The target is a glycosyltransferase family 2 protein from Bacteroidaceae, with the sequence: MCKFTICIPSYNRAHTIQKPLESLVEQTFKDFEVVVVDDGSSDNTEEVVHPYESLLNLRYIKKINGGKHTALNRGIACAKGELFVILDSDDQFVTTCLEKMAKLWDGCKDRDSFCGVMGKSMTNGKMIGRPFPEGLHSLSYVEYHYGDYAGWFLDCCECLRTDILKRYSWPENLETKFVPENYVMDQIGLKYKLLLTNEIFMDKVYENDGILKSATKPLNVLIAFTRP

The starting binder is a nanobody of 123 residues, numbered sequentially along the chain rather than by an antibody scheme: QVQLVESGGGLVQAGGSLRLSCAASESLLSIYAVGWFRQAPGPEREFVATITWIGGLTYYRNSVKGRFTISRDNAKNTVYLQMNNMKPEDTAVYYCAARGPTEKLGGNQFDYWGQGTQVTVSS

The site on the target combines helices and loops. One helical stretch runs from V142 to Y146 and leads into a loop bearing D148, G151, L154 and D155. Another loop, with F178 and P180, leads into a helix that presents N182, Y183, D186, Q187 and L190. The starting binder meets this surface with all three CDRs and the framework residues F47 and R61. Every structure described here, and every gain, loss or tie, comes from computation rather than measurement. Substitutions are always in the binder, and each variant is built on and compared with the working design, the best one so far.

The first variant carries L105→Y in CDR3, and the predicted direction of binding is upward. The leucine has no steady contact with the target, and the tyrosine only grazes target T216. So little contact does not explain the gain, which may owe more to the accompanying shift in pose. Y105 enters the working design.

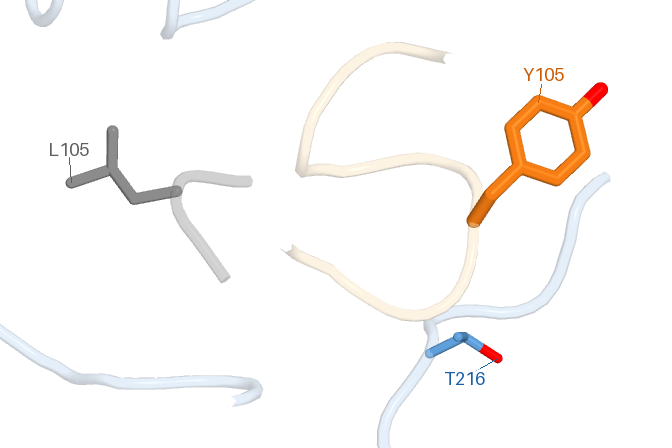
L105→Y beside target T216, with the old binder laid onto the new pose and, as in all close-ups, the old side chain gray, the new one orange and target residues blue. Only one of the repeated predictions is pictured each time, with dashes for its possible hydrogen bonds; the text goes by what most predictions agree on, which may be fewer bonds.

The CDR3 pair Q109→R/F110→Y is expected to leave the complex about as strong as before. Arginine packs on target L154, where glutamine only brushed G151, and tyrosine keeps the phenylalanine's place against target Y146 and A150. As the pose shifts, binder E103 gains a salt bridge to target K68, and hydrogen bonding to target N182 passes from binder T102 to G107. Gains and losses seem to cancel, and neither substitution is kept.

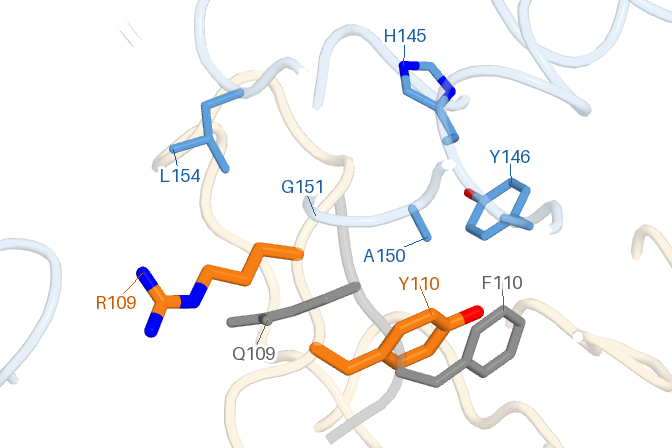
Q109→R/F110→Y with target H145, Y146, A150, G151 and L154.

Consider R99→W, near the base of CDR3. It greatly weakens predicted binding. Arginine packs on target Y146 and hydrogen-bonds to the backbone of H145. Tryptophan lies against target H145, Y146 and N182 but loses that bond, and binder A33, L57 and P101 each give up a packing contact, although new ones form elsewhere. A rigid indole probably cannot fit where a slender, flexible donor does. R99 stays.

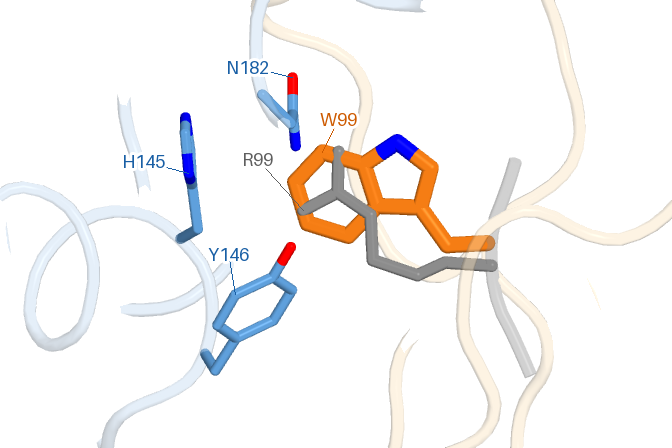
R99→W with target H145, Y146 and N182.

With G55→Q in CDR2, the binder is predicted to hold the target about as tightly. Glycine hardly reaches target Y183, whereas glutamine packs on it and hydrogen-bonds to its backbone. The added contacts bring no evident net benefit, and the working design keeps its glycine.

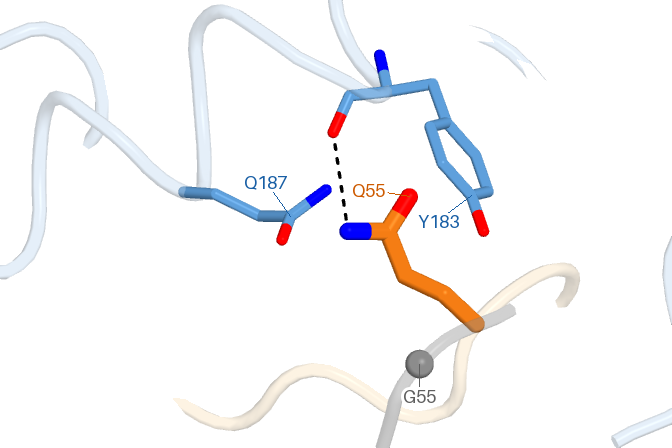
G55→Q with target Y183 and Q187.

Computed affinity following T50→W, also in CDR2, falls sharply. Threonine packs on target Y146, and tryptophan does so too while adding a hydrogen bond to that residue's backbone. However, the pose shifts, binder R99 loses its packing on Y146, and binder P101 and T102 lose contacts with target P180 and N182. The larger ring seems to crowd a space that several side chains share. T50 is retained.

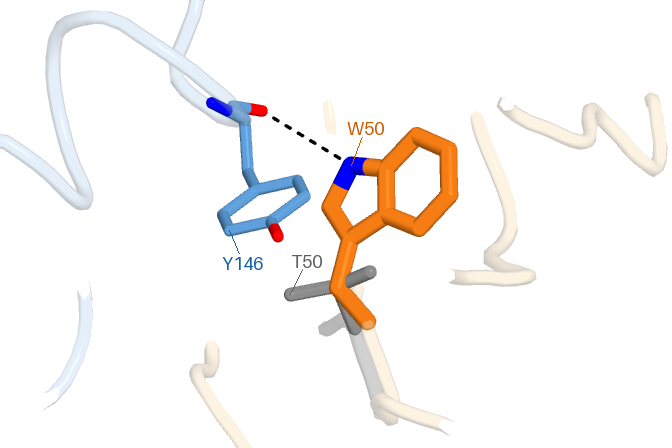
T50→W against target Y146.

For N108→D in CDR3, the modelled trend in binding is steeply downward. Asparagine packs on target Y144 and H145 and hydrogen-bonds to the backbone of Y144, while its own backbone pairs with that of target G151. Aspartate keeps only glancing contact with target G151 and L154. The two side chains are nearly the same shape, so the likely cause is chemical: a carboxylate cannot donate a hydrogen bond and is costly to withdraw from water. The asparagine remains.

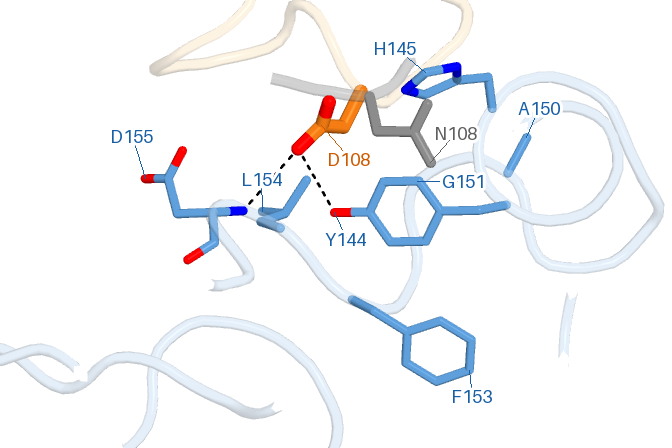
N108→D with target Y144, H145, A150, G151, F153, L154 and D155.

G55→R/F110→W, spanning CDR2 and CDR3, is expected to weaken the complex greatly. Arginine packs on and hydrogen-bonds to target Y183, but binder Y32 loses its own bond to that residue's backbone. Tryptophan keeps the phenylalanine's contact with target Y146 and loses the one with A150. Either enlargement could be responsible, and the pair is set aside.

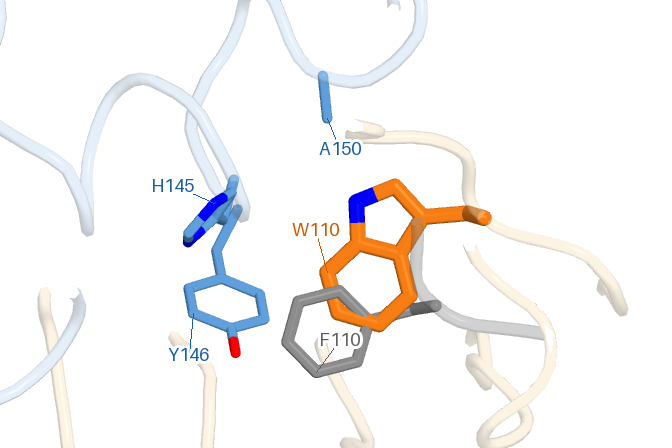
F110→W with target H145, Y146 and A150.

Take G106→D in CDR3. It hurts predicted binding. Glycine lightly touches target L154 and A215, and aspartate lightly touches L154 and D155. These faint contacts settle little, but a carboxylate near the acidic D155 may be repelled, and the loop may need the backbone freedom of glycine. G106 stays.

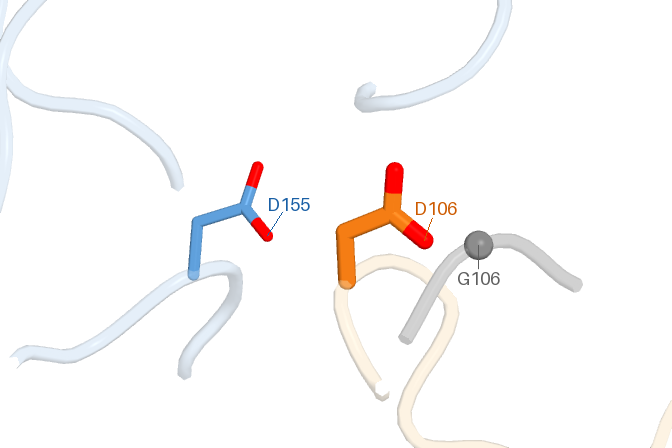
G106→D near target D155, with the old binder laid onto the new pose.

With F110→Q, the binder appears in the model to bind far less tightly. Phenylalanine rests on target Y146 and A150, whereas glutamine finds no steady partner and the binder adopts a different pose. Together with the tolerance of tyrosine in an earlier pair, this suggests that a six-membered aromatic ring here helps to seat the binder. F110 is retained.

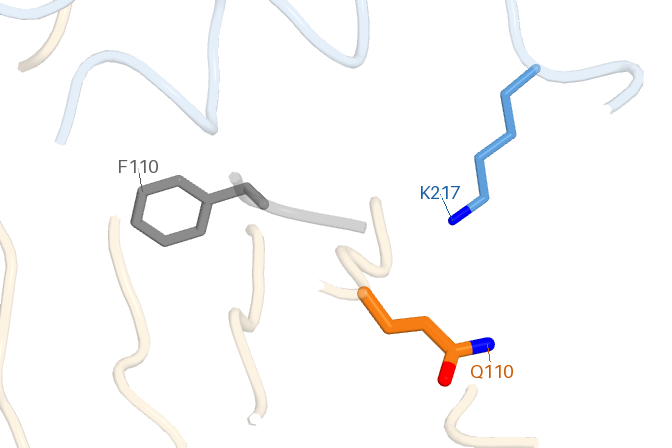
F110→Q with target K217, the old binder laid onto the new pose.

Predicted affinity after I54→N/Y59→P, both in CDR2, drops steeply. In the working design, I54 packs on target Y183 and Y59 on target V142 and E143. The variant yields no reliable pose, so its contacts cannot be read. Asparagine removes a nonpolar surface, and proline removes a ring and may distort the strand, but their effects cannot be separated. Neither is kept.

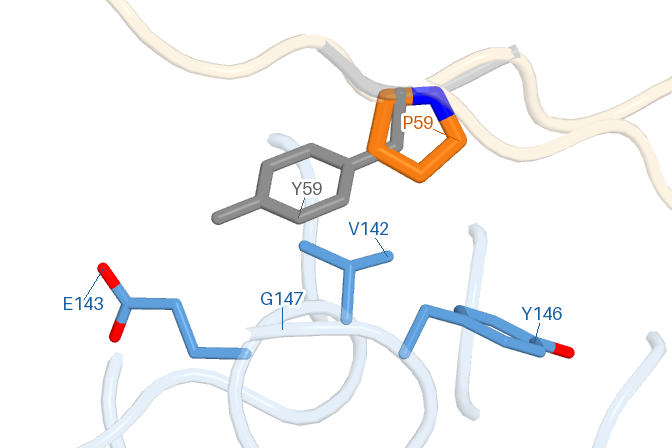
Y59→P laid onto the earlier design's pose, with target V142, E143, Y146 and G147.

For Y59→A/P101→S, the computed direction is sharply downward. The substitutions remove the tyrosine ring from target V142 and E143 and the CDR3 proline ring from target F178 and P180. Again the binder cannot be placed with confidence. Lost packing at either position could account for this, and the working design is unchanged.

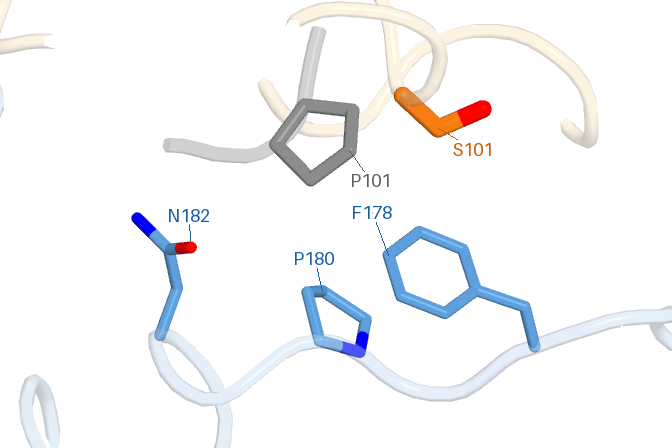
P101→S laid onto the earlier design's pose, with target F178, P180 and N182.

G55→L is expected to weaken the complex. Leucine packs on target Y183 and Q187, far more contact than glycine makes, and the pose shifts. The contacts do not explain the loss. Since glutamine is tolerated here, a branched, nonpolar side chain may simply be a poorer match for this partly polar spot. Glycine stays.

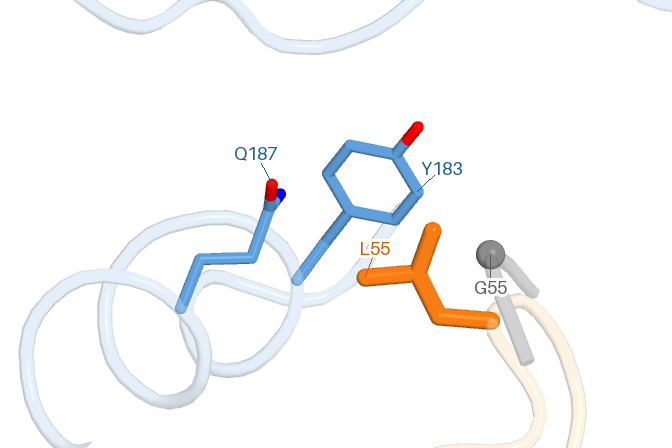
G55→L with target Y183 and Q187.

Now consider Y59→R. It severely harms predicted binding. The tyrosine's packing on target V142 and E143 is given up and no trustworthy pose emerges, even though arginine might in principle pair with the glutamate. Replacing Y59 is thus enough by itself to unsettle the complex. Proline and alanine accompany the same result, which points to a need for the flat aromatic ring, and Y59 remains.

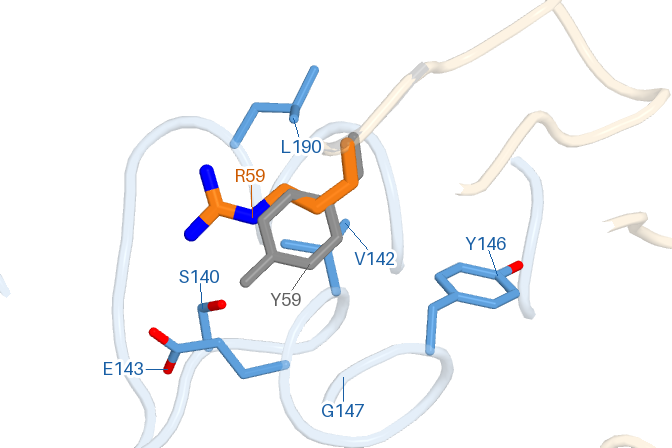
Y59→R laid onto the earlier design's pose, with target S140, V142, E143, Y146, G147 and L190.

With W53→I/P101→L, in CDR2 and CDR3, the binder is predicted to bind more tightly. Position 53 has no steady target contact before or after, and leucine at 101 keeps the proline's packing on target P180 but not on F178. The pose shifts: binder E103 gains a salt bridge to target K68, the G107 backbone takes over from T102 in bonding to target N182, and binder N108 gains packing on target L154 while losing its bond to Y144. Removing the proline may let CDR3 settle differently, but similar changes arise with Q109→R/F110→Y without a gain, so the cause is uncertain and neither substitution can be credited alone. Both enter the working design.

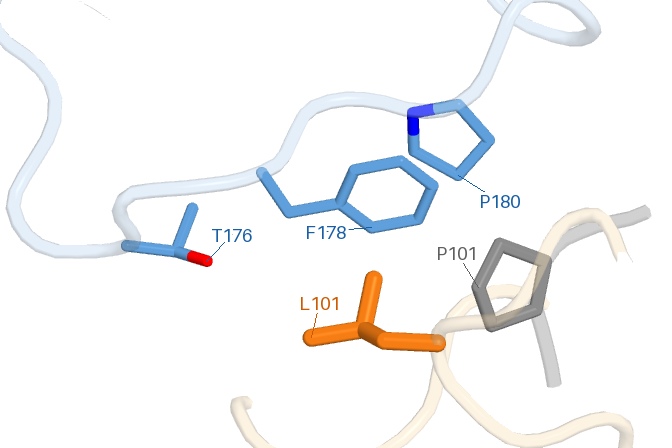
P101→L with target T176, F178 and P180, the old binder laid onto the new pose.

Modelled affinity following Y32→K/T102→K, in CDR1 and CDR3, decreases. Tyrosine packs on target P180 and N182 and hydrogen-bonds to the backbone of Y183, while lysine keeps only the P180 contact. At 102, a slight touch on target F178 and P180 gives way to no steady contact. Binder E103 also loses its salt bridge to target K68 and its packing on F178. These losses plausibly explain the decline, though it cannot be assigned to one lysine, and both are dropped.

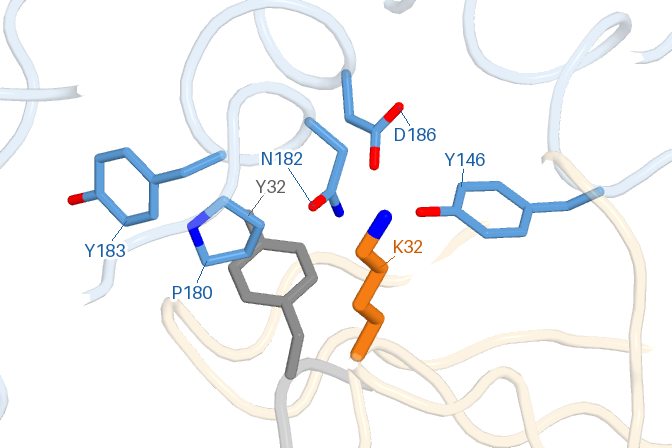
Y32→K with target Y146, P180, N182, Y183 and D186.

For G55→Q/Q109→R, predicted binding moves in no clear direction. Glutamine again packs on target Y183 and bonds to its backbone. At 109, arginine exchanges packing on target P218 for packing on G151, while binder L101 loses contact with target P180. As before, these side chains bring no net gain, and they are not carried forward.

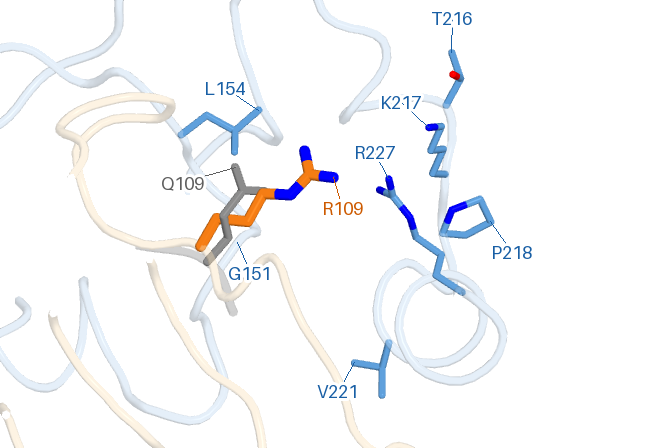
Q109→R with target G151, L154, T216, K217, P218, V221 and R227.

The best design overall carries W53→I/P101→L/L105→Y. It is predicted to bind far better than the starting nanobody, with a confidently modelled interface, and its sequence is: QVQLVESGGGLVQAGGSLRLSCAASESLLSIYAVGWFRQAPGPEREFVATITIIGGLTYYRNSVKGRFTISRDNAKNTVYLQMNNMKPEDTAVYYCAARGLTEKYGGNQFDYWGQGTQVTVSS

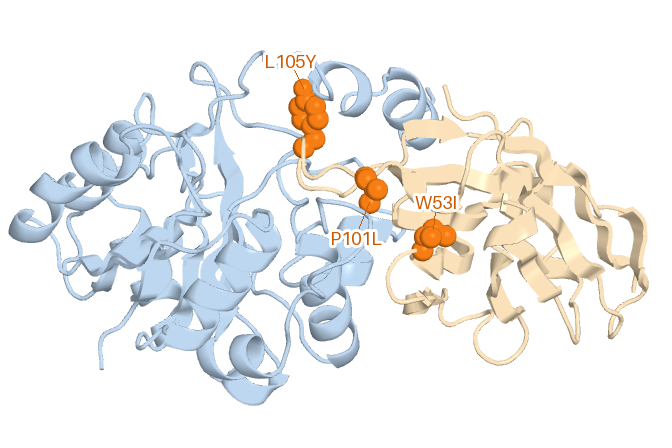
The whole final complex, with the target pale blue, the binder pale orange and the side chains that differ from the start as orange spheres.

The predictions favor a binder that closely surrounds target Y146, using A33, F47, T50, R99 and F110. They prefer a small side chain at 50, a slender hydrogen-bond donor at 99 and a phenyl-sized ring at 110. Beside this cluster they favor tyrosine at 59 against target V142 and E143, and neutral asparagine at 108 against target Y144 and H145. Binder Y32, I54 and L57 cover the target from P180 to L190, and salt bridges join binder R61 to target D148 and binder E103 to target K68, although none of these binder residues is tested alone. In the final CDR3, L101 rests on target P180 and Y105 on L154, while backbone groups from 105 to 107 bond to target D155 and N182.

The changes to avoid, by these predictions, are tryptophan at 50 or 99, aspartate at 106 or 108, leucine at 55, and loss of the aromatic ring at 59 or 110. Glutamine at 55 and arginine at 109 appear tolerable but bring no evident benefit. The predicted gains come from positions with little contact or at the edge of the Y146 cluster's reach, and they leave the cluster itself intact.